Side-chain substitutions in a minibinder for UPF0122 protein MYPE4850

The surface that the binder covered on UPF0122 protein MYPE4850, from Malacoplasma, was largely helical, with acidic side chains set among aromatic and aliphatic ones. All structures and binding effects described here were computed, and none was measured.

The target had this sequence: MKELDLSQISLLIDFYGNLLTDKQLQNLIDYYFNDLSLSEIAANNNVSRTAIHDSIKKSKNELEQFENKLKFIYRFNLRKEIYKQIKDNNLLDQLLETEVEQLWKTK

The starting design was a minibinder of 82 residues: KKLKKEKKKLKYEISLLMRMLLRYFFAVRPGDDEENEKVVREMQKVADELMKAVEKAKDEKELEKILEEAMKKFKKVLKKFR

This is the structural model for those sequences.
Amino acid sequence: MKELDLSQISLLIDFYGNLLTDKQLQNLIDYYFNDLSLSEIAANNNVSRTAIHDSIKKSKNELEQFENKLKFIYRFNLRKEIYKQIKDNNLLDQLLETEVEQLWKTK
Amino acid sequence: KKLKKEKKKLKYEISLLMRMLLRYFFAVRPGDDEENEKVVREMQKVADELMKAVEKAKDEKELEKILEEAMKKFKKVLKKFR
């Protein structure tokens, strides 16, 4: 079983992947979460390996720019510190549901 | 094929949901390494069961049912550790 991946790229994809095109997002998922090689992704998409490499590089840069401008990950980390102080478990559960409600659905 | 693509998508969504729930759970209820590893193992067992159901699904209607149940199943595990 693969260990839980909390890397920076996983966070970027989880928070901002829905802002990418379906092709961009699928390529990132195939590469980072499904462990497909660039060659396998290229074959599946009928394009060159270089085209997939460039697509992934461009997508990573876009994800980084989204965080630079929107700061959802930074603010998420700030909110987590506030949530640690909440003692009302029912209120806490409601707040946590708002954090994940829409992030787990793709377009 | 469309069904194969939808299965990939749902597997990703299940993993995303698990990762986000764990990120918040560990932030709010920090435990020691042994306790945290136990939580991850139990959540992964649920994720693995959901992934098997996704592979066995024969149409999009079965996939939608799996998606609707995923949040409930993960939350049920996390309740055990609160």

The binder's first helix initially made most of the contacts, reaching from target Asp30 and Phe33, past target Asp14, to target Tyr83, Leu92 and Leu96. Its third helix lay against target Trp104. Each mutant was made from, and compared with, the best design so far, called the parent sequence.

The first mutant had glycine in place of Leu21, a residue of the binder's first helix that had rested on target Val100. This variant was predicted to bind the target better, and it became the parent sequence. The glycine only grazed target Leu103 and Trp104, but the binder shifted, bringing its Arg23, Phe25 and Ala27 against target Asp14, Leu96 and Phe76, respectively, while giving up some other contacts. Removing the leucine may have let the helix settle more favorably.

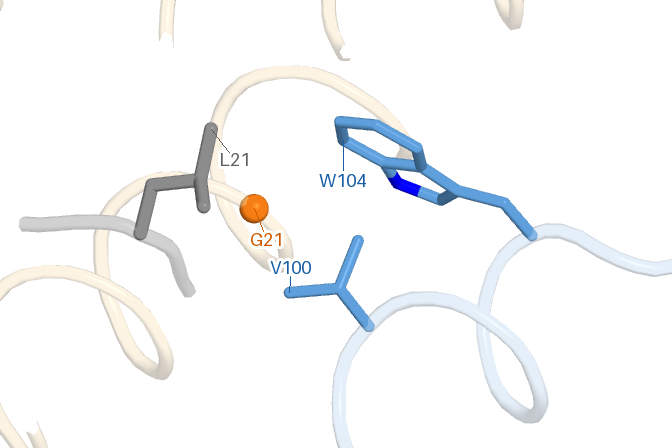
Glycine (orange) in place of binder Leu21 (gray), with target Val100 and Trp104 (blue). In every panel, a dashed line is a polar contact in that particular model; some don't hold up in repeat predictions, and the text doesn't count them.

Isoleucine in place of Met20 was combined with valine in place of Met71. Binder Met20, in the first helix, had touched target Asp14, Phe15 and Leu103, and Met71, in the third, had touched target Trp104 and Thr106. For this pair, the predicted outcome was a loss of affinity, and neither was kept. The isoleucine retained only target Leu103, and the valine only target Trp104. The shorter, branched side chains probably lacked methionine's reach, although their effects could not be separated.

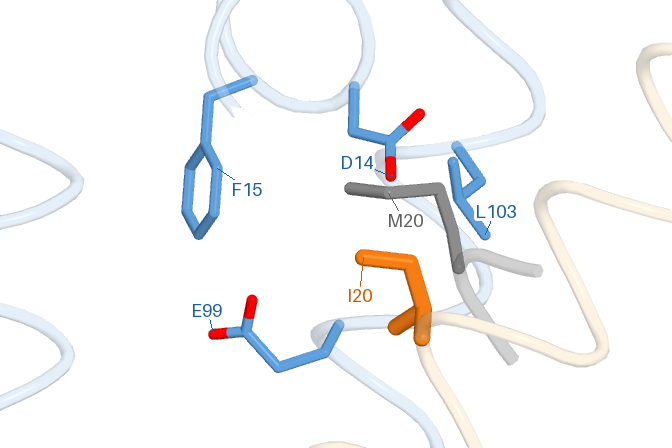
Isoleucine in place of binder Met20, with target Asp14, Phe15, Glu99 and Leu103.

Lysine was put in place of Leu16, which had leaned on target Asp14 from the binder's first helix. With this substitution, the binder was modelled as holding the target more tightly, and the lysine was carried forward. It kept the packing and added a hydrogen bond to the backbone of target Asp14. Binder Tyr12 also gained a hydrogen bond to that aspartate, while binder Arg29 lost one to target Asn89. A hydrogen-bond donor apparently suited this polar site better than a hydrocarbon did.

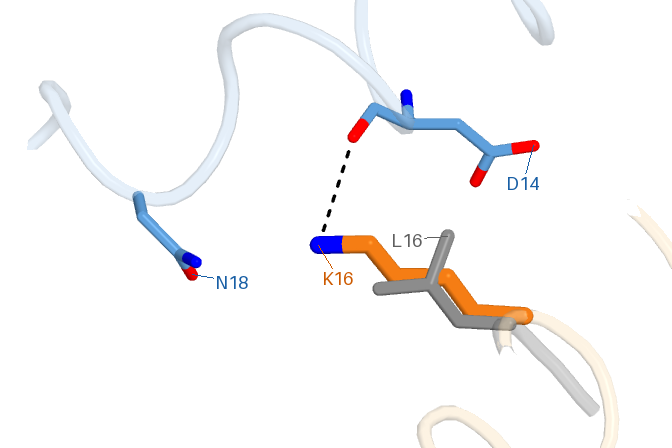
Lysine in place of binder Leu16, with target Asp14 and Asn18.

Glutamate in place of Asp33 altered a position in the binder's second helix that had no lasting contact with the target. When this substitution was evaluated, the resulting binder was predicted to be about as tight as the parent sequence, which was retained. The glutamate likewise found no partner, so its extra length presumably mattered little.

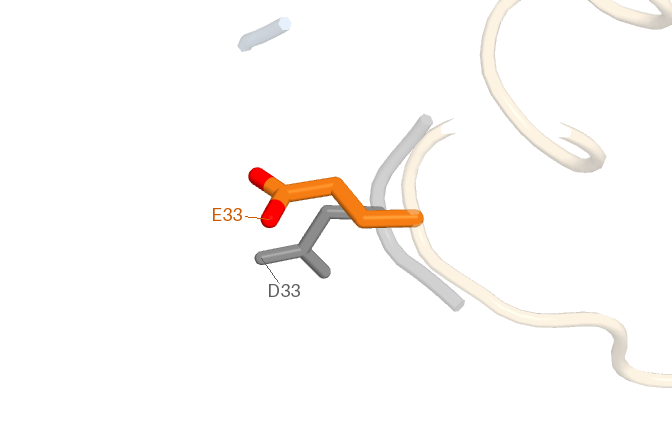
Glutamate in place of binder Asp33, with no target residue near enough to show.

Glycine in place of Val28 removed a side chain at the end of the binder's first helix that had nestled against target Tyr83, Leu92 and Leu96. The expectation from the model was that this weakened binding, and the valine stayed. Glycine merely brushed those residues and target Lys84. Lost hydrophobic packing was the likely cost, and a new salt bridge from binder Lys75 to target Glu101 apparently did not repay it.

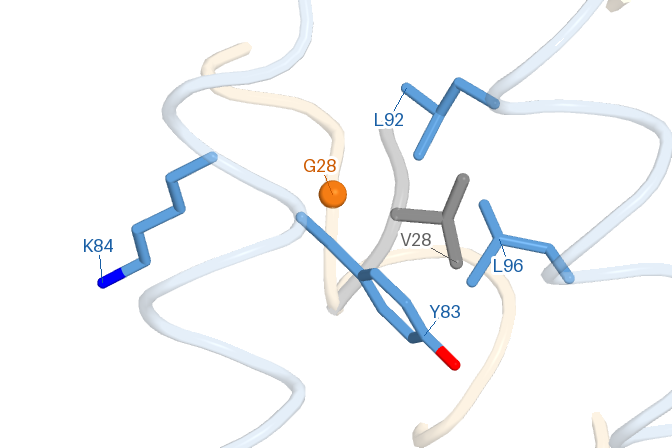
Glycine in place of binder Val28, with target Tyr83, Lys84, Leu92 and Leu96.

In the binder's third helix, tryptophan was put in place of Phe74, which had lain against target Trp104. This variant, as computed, bound the target worse and was set aside. The new ring met target Leu96 and Val100 instead, the binder moved, and its Tyr24 lost contact with target Glu99 and Val100. The larger ring may have found room only by disturbing neighboring interactions.

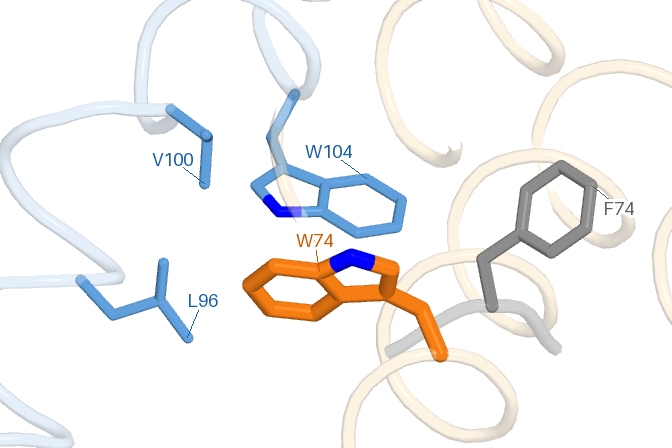
Tryptophan in place of binder Phe74, with target Leu96, Val100 and Trp104.

Glutamine in place of Leu78 changed another residue of the binder's third helix that had touched target Trp104. Here the predicted outcome was reduced affinity, and the parent sequence stood. The glutamine made no persistent contact, and the binder repositioned, losing the salt bridge between its Arg29 and target Asp93. A polar amide was probably a poor substitute for leucine beside an aromatic ring.

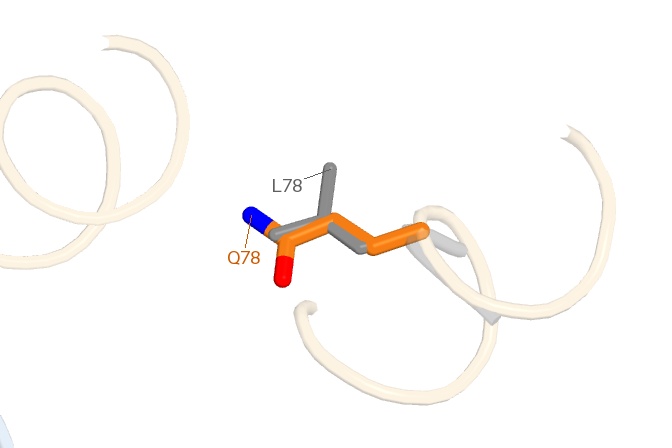
Glutamine in place of binder Leu78, with the old binder superposed on the new pose and no target residue near enough to show.

Histidine was put in place of binder Lys16, which had packed against target Asp14 and hydrogen-bonded to its backbone. As for binding, this mutant was predicted to behave much like the parent sequence, so lysine remained. Histidine reproduced both interactions, suggesting that the backbone hydrogen bond mattered more than a full positive charge. The hydrogen bond from binder Tyr12 to target Asp14 disappeared without evident cost.

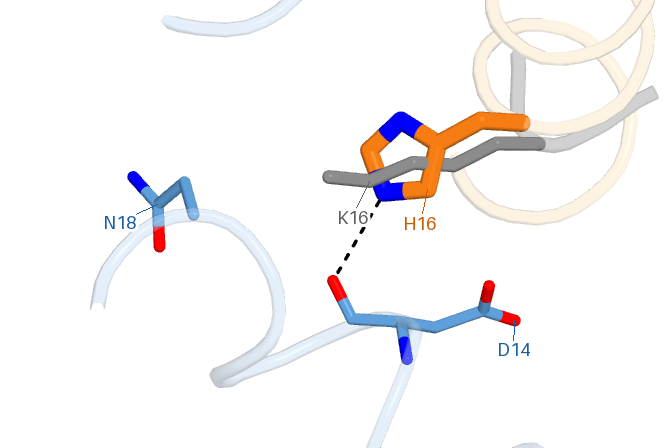
Histidine in place of binder Lys16, with target Asp14 and Asn18.

Phenylalanine in place of Arg41 changed a residue of the binder's second helix that had not engaged the target consistently. On evaluation, the resulting binder had about the same computed affinity as the parent sequence and was not adopted. The ring also stayed out of steady contact, which probably explained the tolerance, although binder Arg82 lost its salt bridge to target Asp93.

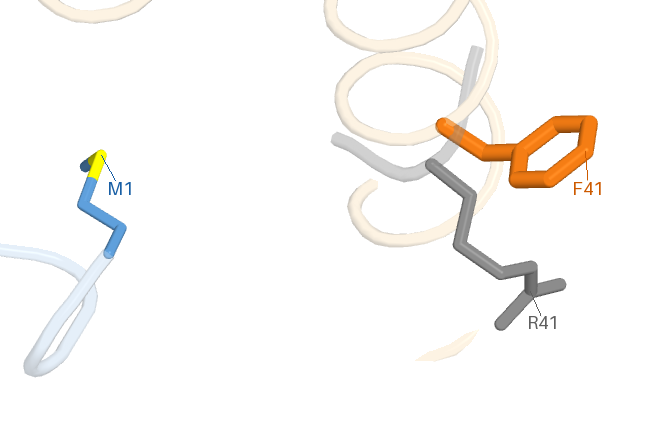
Phenylalanine in place of binder Arg41, with target Met1.

Tyrosine in place of Leu22 came together with valine in place of Tyr24, both in the binder's first helix. Leu22 had lacked a stable partner, whereas Tyr24 had touched target Phe76, Glu99 and Val100. The prediction was that the pair weakened binding, and both were dropped. Binder Tyr22 remained unengaged, and Val24 kept the old partners and added target Leu96, while binder Ala27 left target Phe76. These contacts did not clearly explain the result.

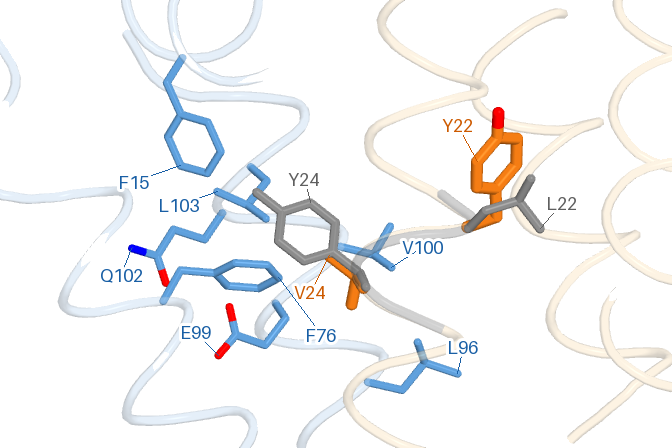
Valine in place of binder Tyr24 and tyrosine in place of Leu22, with target residues including Phe76, Leu96, Glu99 and Val100.

Glycine was put in place of Arg19, which had reached from the binder's first helix to form a salt bridge with target Asp14 and rest on target Phe33. This variant was predicted to bind the target far worse and was discarded. It could not be placed reliably on the target, so no new contacts could be assigned. Losing both the charge pair and the packing was a plausible cause, though glycine may also have loosened the helix.

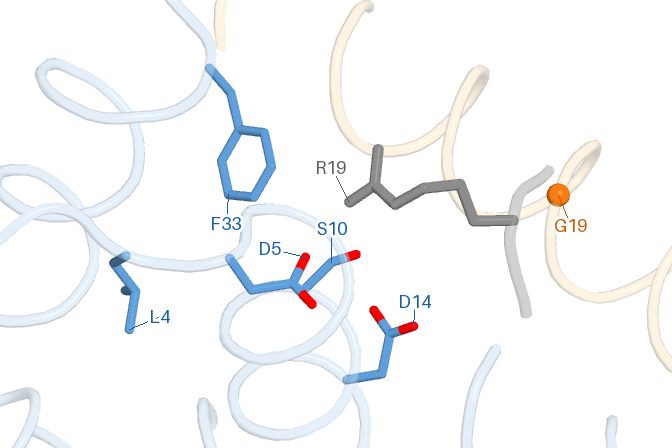
Glycine in place of binder Arg19, with target residues including Ser10, Asp14 and Phe33.

Alanine in place of Val28 returned to the binder position facing target Tyr83, Leu92 and Leu96. For this substitution, the computed outcome was a loss of affinity, and valine was again kept. Alanine reached the leucines but not the tyrosine. Taken with the glycine mutant at this position, the result suggested that the patch needed more nonpolar bulk than a methyl group supplied.

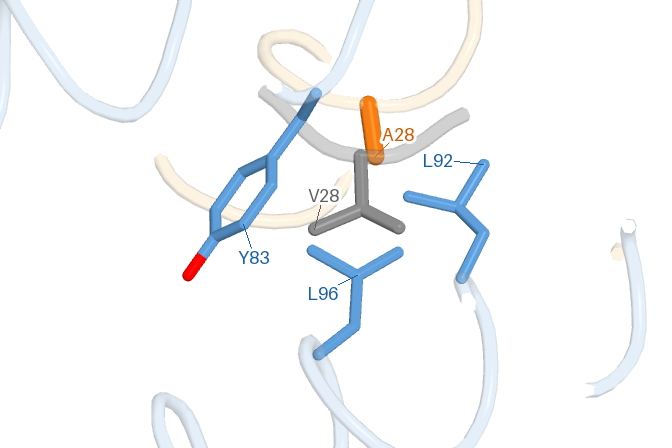
Alanine in place of binder Val28, with target Tyr83, Leu92 and Leu96.

Leucine in place of Tyr12 was paired with phenylalanine in place of Lys16 in the binder's first helix. Both old residues had hydrogen-bonded to target Asp14, and the tyrosine had also covered target Ile29 and Phe33. With these substitutions, the binder was modelled as holding the target far more loosely, and neither was retained. The leucine touched only target Ile29, and the phenylalanine lay against target Asp14 and Leu103 without a hydrogen bond. Depriving the aspartate of polar partners and uncovering target Phe33 may both have contributed.

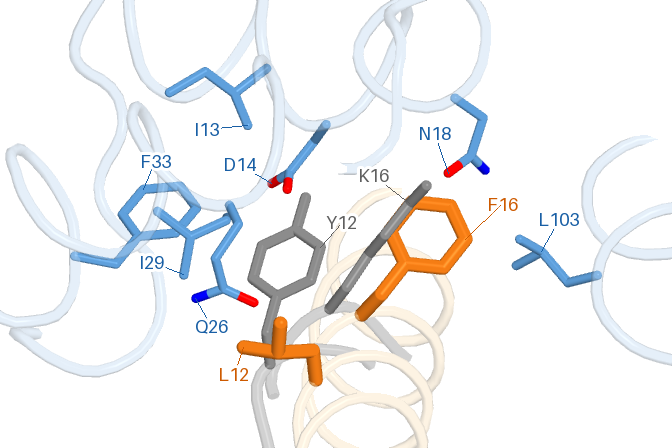
Leucine in place of binder Tyr12 and phenylalanine in place of Lys16, with target residues including Asp14, Ile29, Phe33 and Leu103.

Glutamine was put in place of binder Met20, which had spanned target Asp14, Phe15 and Leu103. This time the position was evaluated alone, and the result was a predicted looser binder than the parent sequence, which stayed unchanged. Like isoleucine earlier, glutamine kept only target Leu103. The site seemed to favor a side chain that was both long and nonpolar.

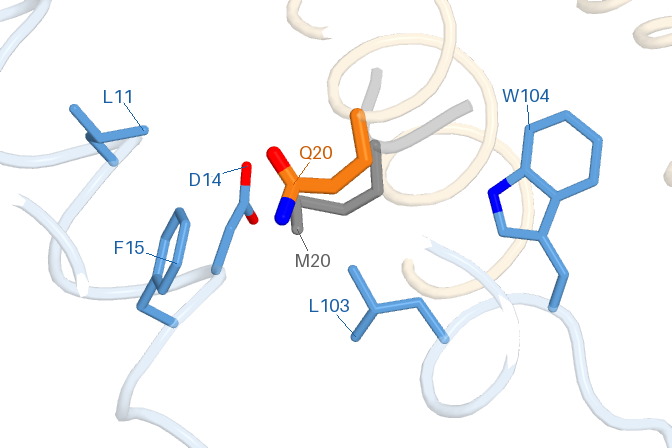
Glutamine in place of binder Met20, with target residues including Asp14, Phe15 and Leu103.

Lysine in place of binder Arg19 accompanied valine in place of binder Tyr24. The arginine had engaged target Asp14 and Phe33, and the tyrosine target Phe76, Glu99 and Val100. The model's expectation was that the pair greatly weakened binding, and it was rejected. Lysine kept the salt bridge and hydrogen-bonded to target Ser10 but lost target Phe33, while valine touched target Phe76, Leu96 and Glu99. Charge alone may not have replaced arginine's flat guanidinium group, but the valine could have shared the blame.

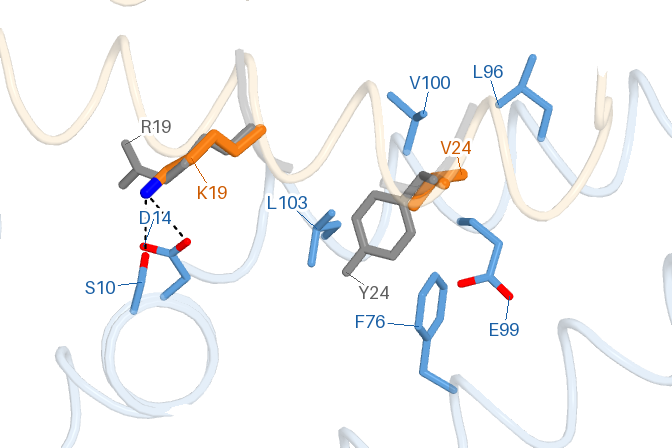
Valine in place of binder Tyr24 and lysine in place of Arg19, with target residues including Ser10, Asp14, Phe76 and Glu99.

Arginine in place of Lys9 was combined with alanine in place of Tyr24 in the binder's first helix. The lysine had held no steady contact in the parent sequence, and the tyrosine had touched target Phe76, Glu99 and Val100. This variant was predicted to bind the target better, and both substitutions were carried forward. The arginine formed a salt bridge with target Asp22, hydrogen-bonded to target Gln26 and lay on target Ile29. The alanine kept target Glu99 and Val100, while binder Arg23 took up target Phe76 and binder Leu17 gained a backbone hydrogen bond to target Trp104. The new polar contacts, the reduced bulk or both could have been responsible.

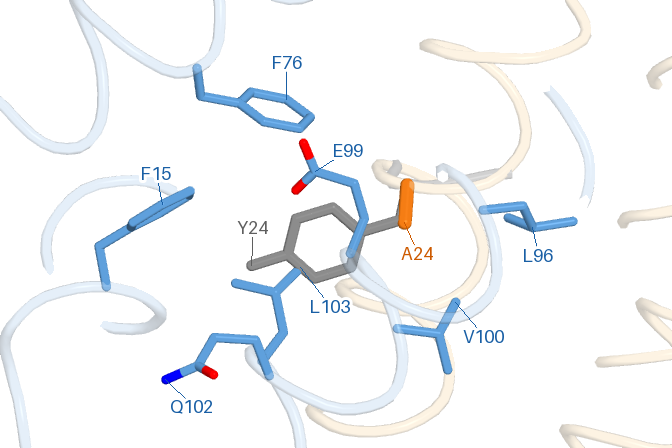
Alanine in place of binder Tyr24, with target residues including Phe76, Glu99 and Val100.

Leucine was put in place of Ala27, which had touched target Phe76 and Lys80 near the end of the binder's first helix. For this mutant, the predicted outcome was essentially no change in affinity, and alanine stayed. Leucine additionally reached target Arg79, Tyr83 and Glu99, while binder Tyr12 lost its hydrogen bond to target Asp14. Nonpolar contact with a partly charged surface may have been worth little.

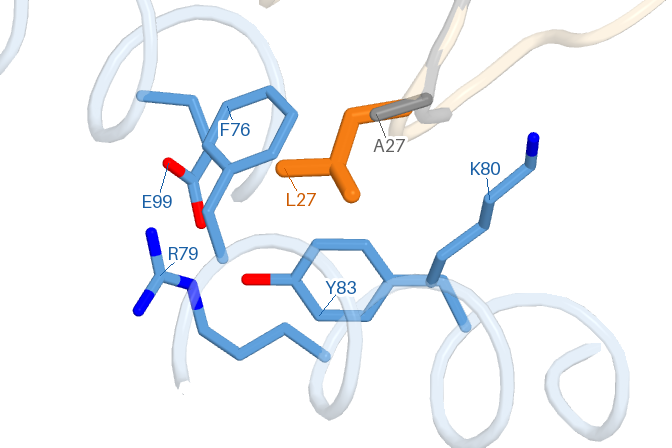
Leucine in place of binder Ala27, with target Phe76, Arg79, Lys80, Tyr83 and Glu99.

The best design overall had arginine in place of Lys9, lysine in place of Leu16, glycine in place of Leu21 and alanine in place of Tyr24. It was predicted to bind far better than the starting design, with a confidently modelled interface.

Its sequence was: KKLKKEKKRLKYEISKLMRMGLRAFFAVRPGDDEENEKVVREMQKVADELMKAVEKAKDEKELEKILEEAMKKFKKVLKKFR

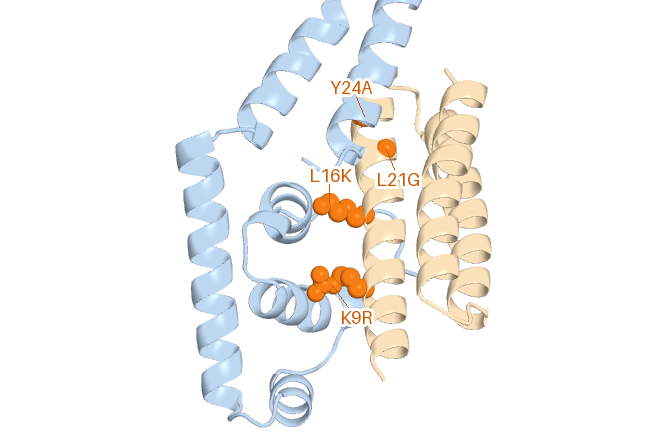
The final complex, with the target pale blue, the binder pale orange and side chains that differed from the start as orange spheres.

The predictions favored a binder whose first helix surrounded target Asp14 with polar partners: arginines at binder positions 19 and 23, and a hydrogen-bond donor, lysine or histidine, at 16. Around these, the preferred design placed binder Tyr12 on target Ile29 and Phe33, the long, nonpolar binder Met20 on target Phe15 and Leu103, and binder Val28 on target Tyr83, Leu92 and Leu96. Binder Met71 and Phe74 covered target Trp104. Glycine was favored over leucine at binder position 21, whereas Arg9 and Ala24 were supported only as a pair.

The predictions disfavored removing the binder's Arg19, making positions 12 and 16 both nonpolar, shrinking Val28, enlarging Phe74, or putting glutamine at 20 or 78. Extra bulk at binder position 27 and the substitutions tried in the second helix brought no predicted advantage.